The target was a condensation domain-containing protein from Streptomyces.

Target sequence: MFGGLGALPRPGDFGEPDVRYLPLPLGDAVRIRENMAGERKWRFGARPVIRALTYGVRPPDTDGLLTMHVSWTEPVVDEPLEQIVDRIAATLSL

Starting antibody Fv, numbered sequentially along each chain: VH: EVQLQQSGAELVKPGASVKLSCTASGFTSDLYIAHWVKQRPEQGLEWIGRIFALSGDTKYDPKFQGKATITADTSSNSAYLQLSSLTSEDTAVYYCSRQYLSDDGDYWGQGTLVTVSA VL: DIQMTQSPSSLSASLGGKVTITCKASQDIYKGLAWYQHKPGKGPRLLIHYASLLAPGIPSRFSGSGSGRDYSFSISNLEPEDIATYYCLQEYGLNTFGGGTKLEIK

Folding the sequences together gives this model.
Amino acid sequence: MFGGLGALPRPGDFGEPDVRYLPLPLGDAVRIRENMAGERKWRFGARPVIRALTYGVRPPDTDGLLTMHVSWTEPVVDEPLEQIVDRIAATLSL
Amino acid sequence: EVQLQQSGAELVKPGASVKLSCTASGFTSDLYIAHWVKQRPEQGLEWIGRIFALSGDTKYDPKFQGKATITADTSSNSAYLQLSSLTSEDTAVYYCSRQYLSDDGDYWGQGTLVTVSA
Amino acid sequence: DIQMTQSPSSLSASLGGKVTITCKASQDIYKGLAWYQHKPGKGPRLLIHYASLLAPGIPSRFSGSGSGRDYSFSISNLEPEDIATYYCLQEYGLNTFGGGTKLEIK
């Protein structure tokens, strides 16, 4: 199921997503960290960088895929926000 | 920077058990996956198994099911590999590694030589 | 189980040259493939993950590519420090190493 999630084409100038396949307590998972160019807010402004972290998790007793997507623009929160999202993903239960 | 320190070399007799340790310094997250890897001189690297330290969930390569037991102790920042019913085929260098969920790279220990000799 | 076939098993090349190593998986692994350098007396060193992404601190003369079942790894502008054994590792399922490639430099 999530074998194709990390391979999907992405627009942008920030390189390929960082994709890791990893086991989480809830199930087999994929972690995708990526940066994208956002929409310009006025004609001379720099495009904002959209920063994102996505988890896809497959619980073993379901056909479903649980996804959690978090995005932000401020680079100073990268590290603390990623740690929070990683902790949430690692503690998910049904 | 994270550094992994493995326990010292072991000389053991066939049929015995041994427990190897791998302790991290320089980073304190419990959101990591620890791996153990075997290297025999005539063979390349073989993945043994892994543990998700926070939950204790383990998976093993089928070749090591029943041979290897991986545990972790987050309070001591350590992971362990126990090998049971040792034979001469268990003579190898054993490496530990870690992947932290928030880190782009990984970290490896220096290796531990286990020699099984009658 | 996912099997990994790595070739060649050994290589010899000249300083400044280029070498290419391949790994083939028994099924699609969706770029879940890493490349490692291993020198005697040291732990393995991650060079590339997700088939093509350089690990932190790895120089760009190392490169990887591939998708599906077929992956390749190249070292350009060979240096004496590149003498090592190189391994692919699939990480999509349970982890599996390729058989390794010994690189010698003349």

All structures were predicted, and every statement about binding was computed from them rather than measured.

The first variant combined light-chain Y30D and Y92M. Tyr30 had touched target Gly3 and made a backbone hydrogen bond with target Tyr21, against which Tyr92 also lay. The predicted effect was strongly negative. No reliable binding geometry emerged, so the cost of removing each aromatic ring could not be separated.

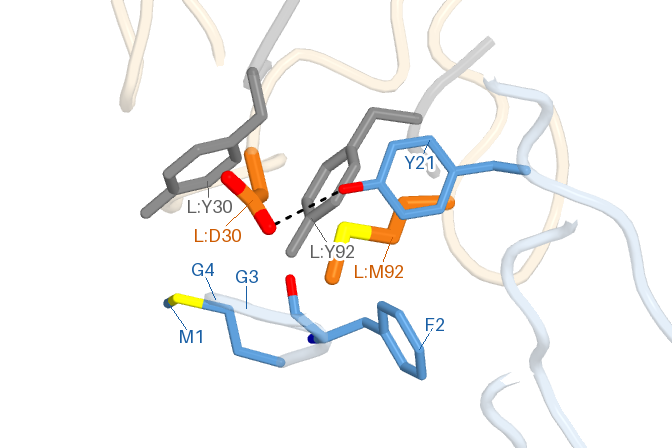
Light-chain Y30D and Y92M near target Gly3 and Tyr21, with old side chains gray, new ones orange and target residues blue. In every panel, a dashed line is a polar contact in that particular model; the description keeps to bonds found in a majority of the models.

Light-chain Y92M was then tried alone, replacing the ring beside target Tyr21. It ranked far worse than the starting design and could not be placed with confidence. In this background, flexible methionine apparently could not stand in for tyrosine.

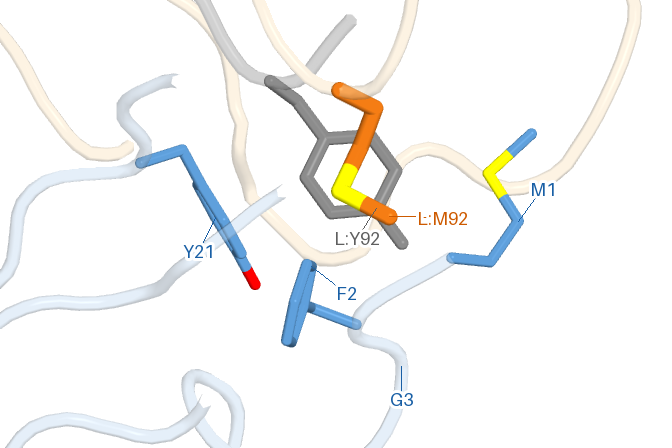
Light-chain Y92M with target Met1, Phe2, Gly3 and Tyr21.

Heavy-chain D103S altered a CDR-H3 aspartate that made a backbone hydrogen bond with target Arg20. Computed binding went up, and this variant became the incumbent. Serine kept the bond, which evidently did not require an acidic side chain. The contacts did not explain the gain, although less negative charge may have suited a loop whose Asp104 lay near target Asp18.

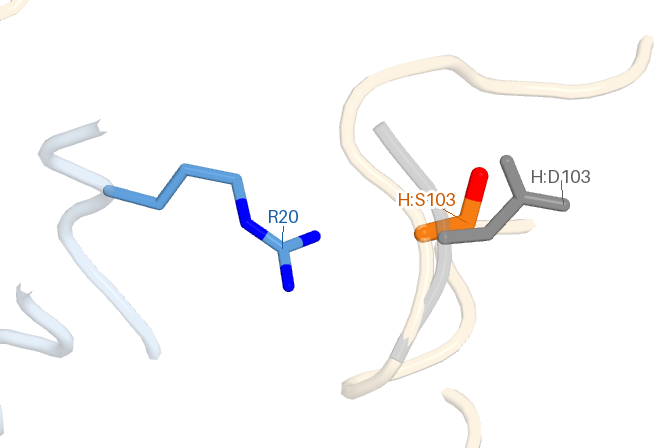
Heavy-chain D103S beside target Arg20.

Heavy-chain F52M and L101G were introduced on that background. Phe52, in CDR-H2, had rested against target Leu24, Pro25 and Ala90. Leu101, in CDR-H3, had contacted target Leu22 and Asp86 and made backbone hydrogen bonds with target Arg20 and Arg31. The pair was predicted to be very harmful. Met52 no longer reached Ala90, and Gly101 only grazed Asp86. Heavy-chain Ile33, Ser55 and Tyr100 also lost their respective contacts with target Pro23, Pro25 and Arg20, suggesting that the missing hydrophobic bulk had supported the wider interface.

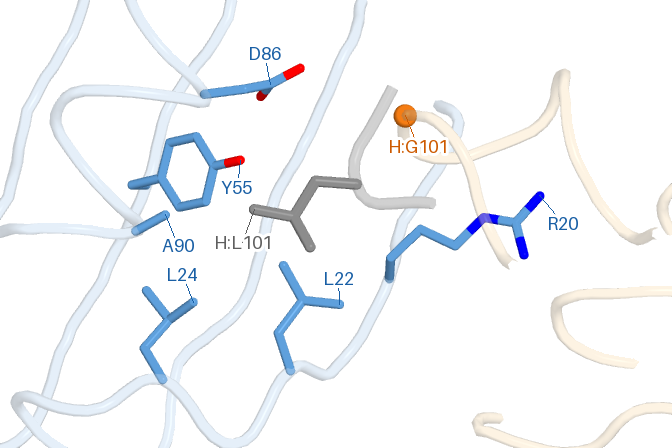
Heavy-chain L101G among target Arg20, Leu22, Leu24 and Asp86.

The next variant paired heavy-chain S102T with light-chain Y92E. Ser102 had been in marginal contact with target Arg20, Arg31 and Asp86, while Tyr92 lay against target Tyr21. Computed binding fell sharply, and the arrangement of the complex was uncertain. A carboxylate beside the target's aromatic ring may have been unfavorable, as may a branched side chain in CDR-H3.

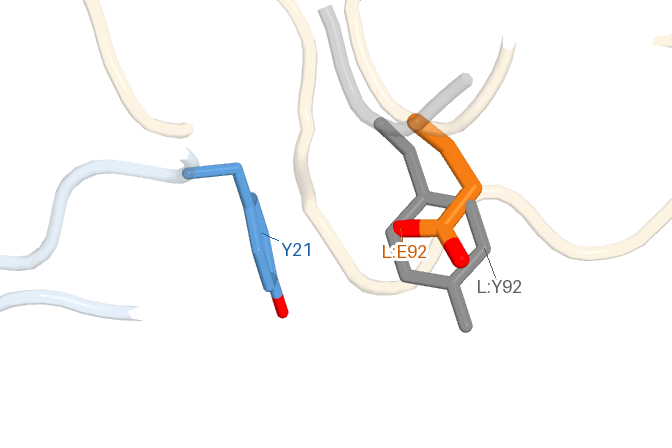
Light-chain Y92E beside target Tyr21, superimposed on the earlier design's pose.

Heavy-chain D30G and L54Y replaced a CDR-H1 aspartate salt-bridged to target Arg87 and a CDR-H2 leucine that brushed target Arg87, Ala90 and Thr91. The combination was predicted to be highly deleterious and gave no dependable model. Glycine could not have kept the salt bridge, but the larger tyrosine might also have contributed.

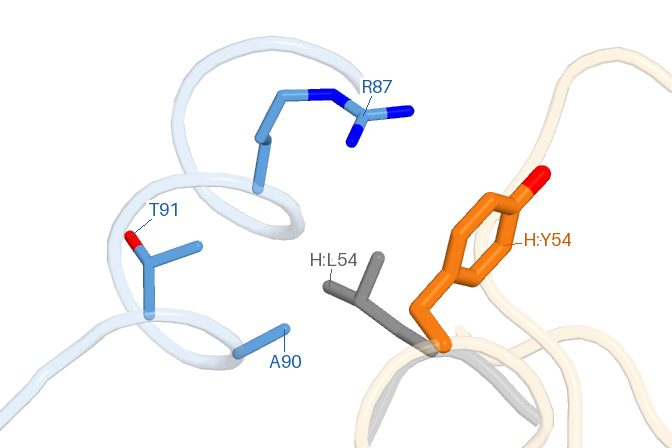
Heavy-chain L54Y near target Arg87, Ala90 and Thr91, overlaid on the earlier design's pose.

Light-chain Y50H changed a CDR-L2 tyrosine that lay across Val19 and Tyr21 on a target strand. It ranked worse than the incumbent. Histidine retained only the Val19 contact, and light-chain Leu53 shifted from target Glu16 to Asp18. The smaller, more polar ring probably covered this nonpolar patch less well.

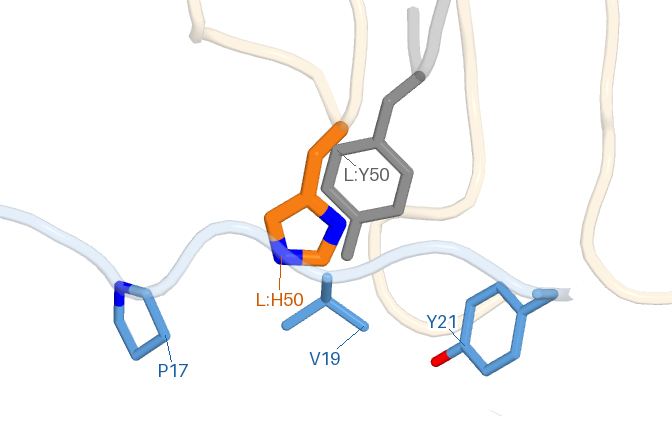
Light-chain Y50H with target Pro17, Val19 and Tyr21.

Heavy-chain F52L and light-chain Y50Q together replaced the ring on target Leu24, Pro25 and Ala90 and the ring on target Val19 and Tyr21. Computed binding dropped steeply, with no trustworthy placement of the antibody. Either patch, or both, may have needed a broad aromatic face.

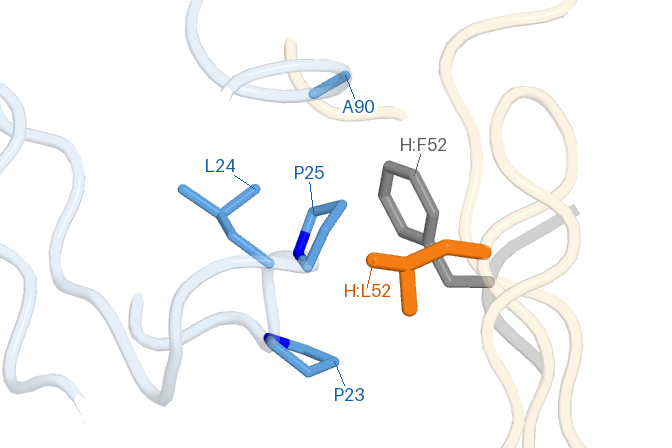
Heavy-chain F52L with target Pro23, Leu24, Pro25 and Ala90.

Heavy-chain S55V was combined with light-chain Y30N. Ser55 had touched target Pro25, and Tyr30 had made a backbone hydrogen bond with target Tyr21. The predicted effect was negative. Both new residues preserved those interactions, so the contacts offered no explanation.

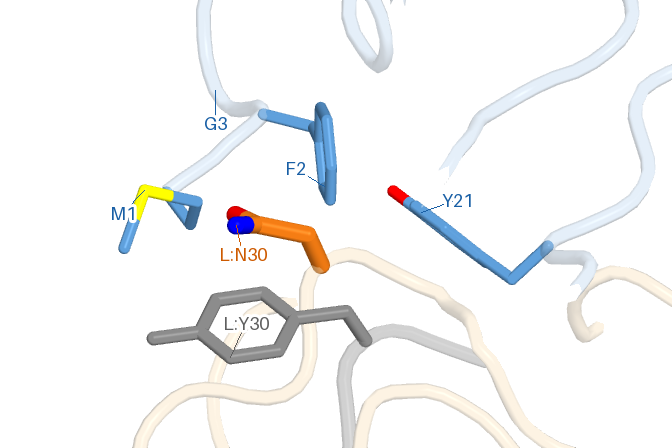
Light-chain Y30N near target Met1, Phe2, Gly3 and Tyr21.

Heavy-chain F52S and light-chain L53D came next. Phe52 had covered target Leu24, Pro25 and Ala90, and Leu53 had leaned on target Glu16. The variant ranked far worse, and its binding mode was unresolved. Serine probably left the hydrophobic patch uncovered, while aspartate may have been repelled by target Glu16 and Asp18.

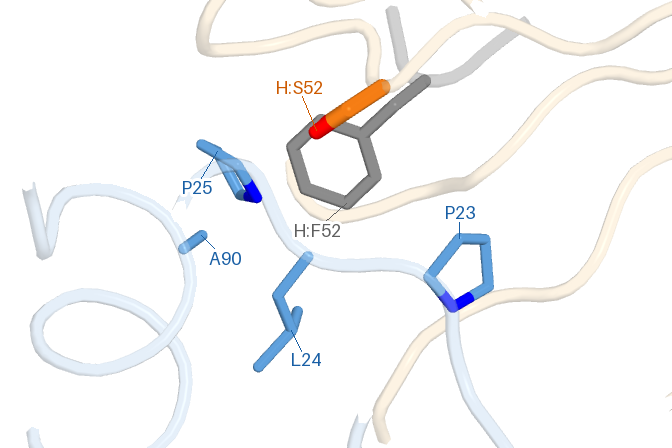
Heavy-chain F52S with target Pro23, Leu24, Pro25 and Ala90.

Heavy-chain R50V and S102G changed an arginine lying against target Pro23 and the serine at the fringe of target Arg20, Arg31 and Asp86. They were predicted to be harmful. Val50 still met Pro23, and Gly102 grazed Arg31 and Asp86. Elsewhere in the heavy chain, Lys59 gained contact with Pro23 and a salt bridge to target Asp28, and Asp104 replaced Tyr100 in backbone bonding with Arg20. Heavy-chain Ile33 lost target Leu22 and Pro23, which may have outweighed the gains.

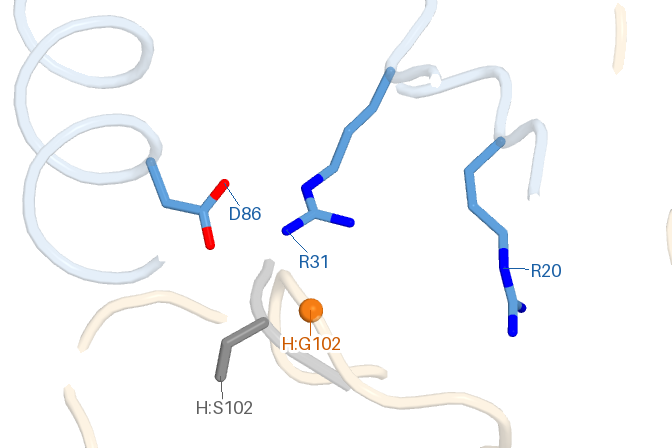
Heavy-chain S102G near target Arg20, Arg31 and Asp86.

Heavy-chain D30Q and S55F replaced the salt-bridge partner of target Arg87 and the small residue against target Pro25. The predicted effect was severely negative, and no convincing complex formed in the model. Loss of charge pairing and crowding at the proline were both plausible causes.

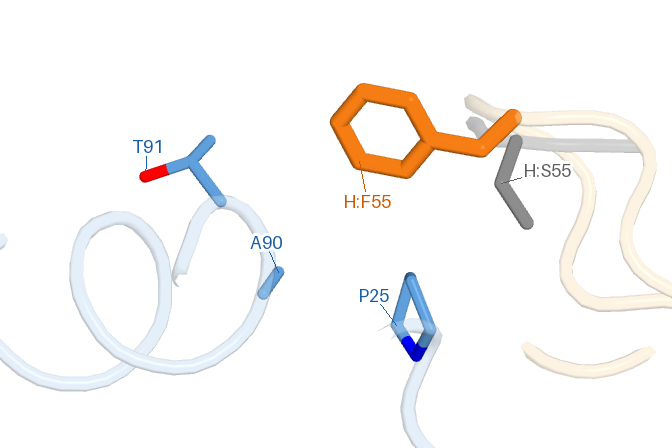
Heavy-chain S55F with target Pro25, Ala90 and Thr91.

Heavy-chain D30S was paired with light-chain Y30L, at the sites of the salt bridge to target Arg87 and the backbone hydrogen bond with target Tyr21, respectively. Computed binding went down. Ser30 scarcely reached Arg87, whereas Leu30 kept the backbone bond, and light-chain Tyr92 gained packing and a hydrogen bond with target Met1. The missing salt bridge was a likely cause, though it was not tested alone.

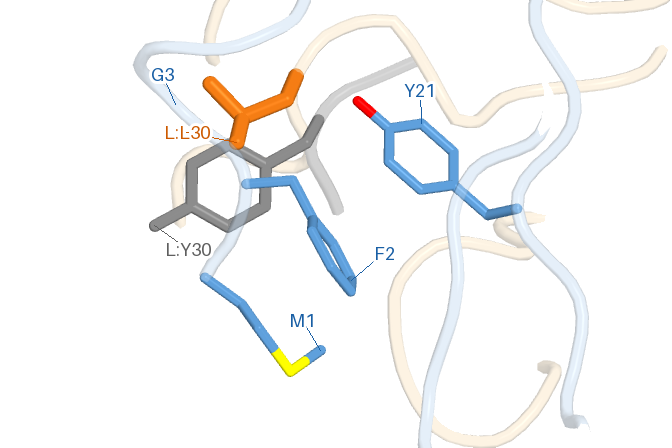
Light-chain Y30L near target Met1, Phe2, Gly3 and Tyr21.

Heavy-chain L54N and light-chain I29T made two peripheral residues polar. Leu54 had lightly touched target Arg87, Ala90 and Thr91, and Ile29 had skimmed target Tyr21. The pair was predicted to be strongly deleterious, leaving the antibody's position uncertain. Such faint contacts did not account for this, although Ile29 may have helped shape CDR-L1.

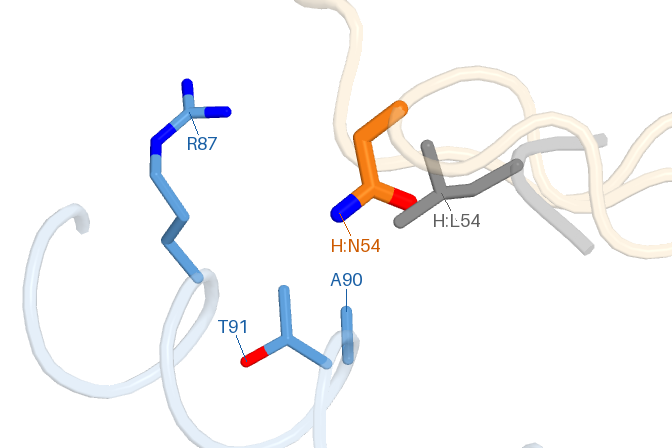
Heavy-chain L54N near target Arg87, Ala90 and Thr91.

Light-chain G32S added a side chain to a CDR-L1 glycine just within reach of target Tyr21. It ranked far worse. The antibody shifted, and Ser32 made no stable target contact. Backbone hydrogen bonds from heavy-chain Leu101 to target Arg31 and from light-chain Tyr30 to target Tyr21 disappeared, as did the contact of light-chain Tyr50 with target Val19. The site probably depended on glycine's small size or backbone freedom.

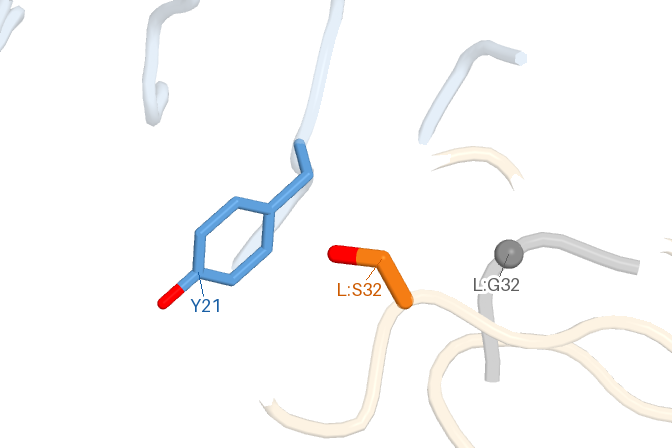
Light-chain G32S beside target Tyr21.

Heavy-chain L54K was combined with light-chain Y92M, replacing the leucine bordering target Arg87, Ala90 and Thr91 and the tyrosine against target Tyr21. The pair was predicted to be beneficial and joined D103S in the incumbent. Met92 maintained contact with Tyr21, while Lys54 sat near the like-charged Arg87, so the contacts did not explain the improvement. Because Y92M alone had ranked far worse in the starting design, its effect appeared to be offset or altered by heavy-chain Lys54, Ser103 or both.

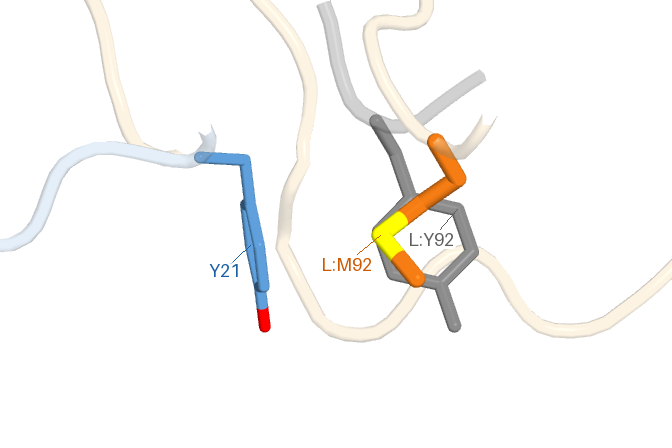
Light-chain Y92M beside target Tyr21.

Light-chain L53N and N95W replaced a leucine resting on target Glu16 and a CDR-L3 asparagine with no consistent target contact. They were predicted to be helpful, and both were retained. Asn53 only brushed target Pro17, Trp95 made no lasting target contact, and light-chain His49 lost a hydrogen bond to target Asp18. The benefit may have been indirect, perhaps through loop support or better solvation at the interface edge.

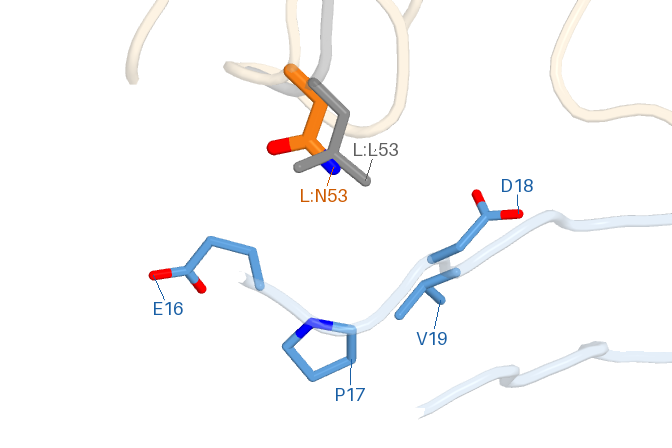
Light-chain L53N with target Glu16, Pro17, Asp18 and Val19.

The best design overall carried heavy-chain L54K and D103S with light-chain L53N, Y92M and N95W. It ranked far better than the starting design, and its interface was predicted with confidence.

Final sequence: VH: EVQLQQSGAELVKPGASVKLSCTASGFTSDLYIAHWVKQRPEQGLEWIGRIFAKSGDTKYDPKFQGKATITADTSSNSAYLQLSSLTSEDTAVYYCSRQYLSSDGDYWGQGTLVTVSA VL: DIQMTQSPSSLSASLGGKVTITCKASQDIYKGLAWYQHKPGKGPRLLIHYASNLAPGIPSRFSGSGSGRDYSFSISNLEPEDIATYYCLQEMGLWTFGGGTKLEIK

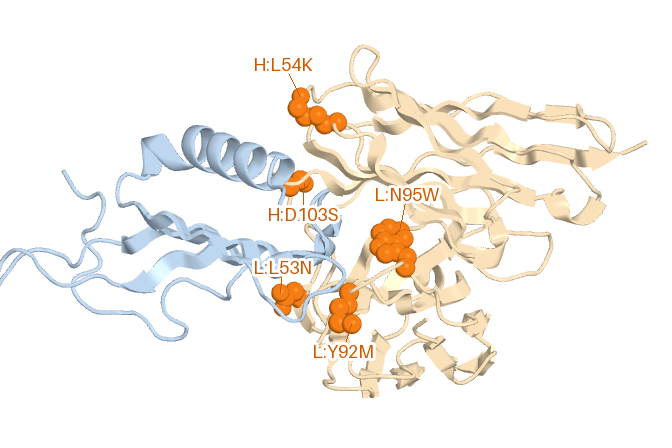
The whole final complex, with the target pale blue, the binder pale orange and side chains that differ from the start as orange spheres.

Overall, the predictions favored a binder that covered the target from Val19 to Pro25 with hydrophobic side chains and backbone hydrogen bonds. In the heavy chain, this meant aromatic Phe52 on target Leu24, Pro25 and Ala90, aliphatic Ile33 and Leu101 around target Leu22, and backbone bonds between CDR-H3 and target Arg20 and Arg31, with serine preferred to aspartate at position 103. Acidic heavy-chain Asp30 opposite Arg87 on the target helix and small heavy-chain Ser55 beside target Pro25 also appeared favorable, although these, like Phe52 and Leu101, were only replaced alongside other residues. In the light chain, the predictions favored Tyr50 across target Val19 and Tyr21, glycine at position 32 and, less certainly, Tyr30. Position 92 accommodated tyrosine or, depending on background, methionine. The changes to avoid, on this computed evidence, were shrinking the central hydrophobic residues, enlarging light-chain Gly32 or heavy-chain Ser55, giving up the salt bridge to target Arg87, and placing acidic side chains near target Glu16 or Tyr21.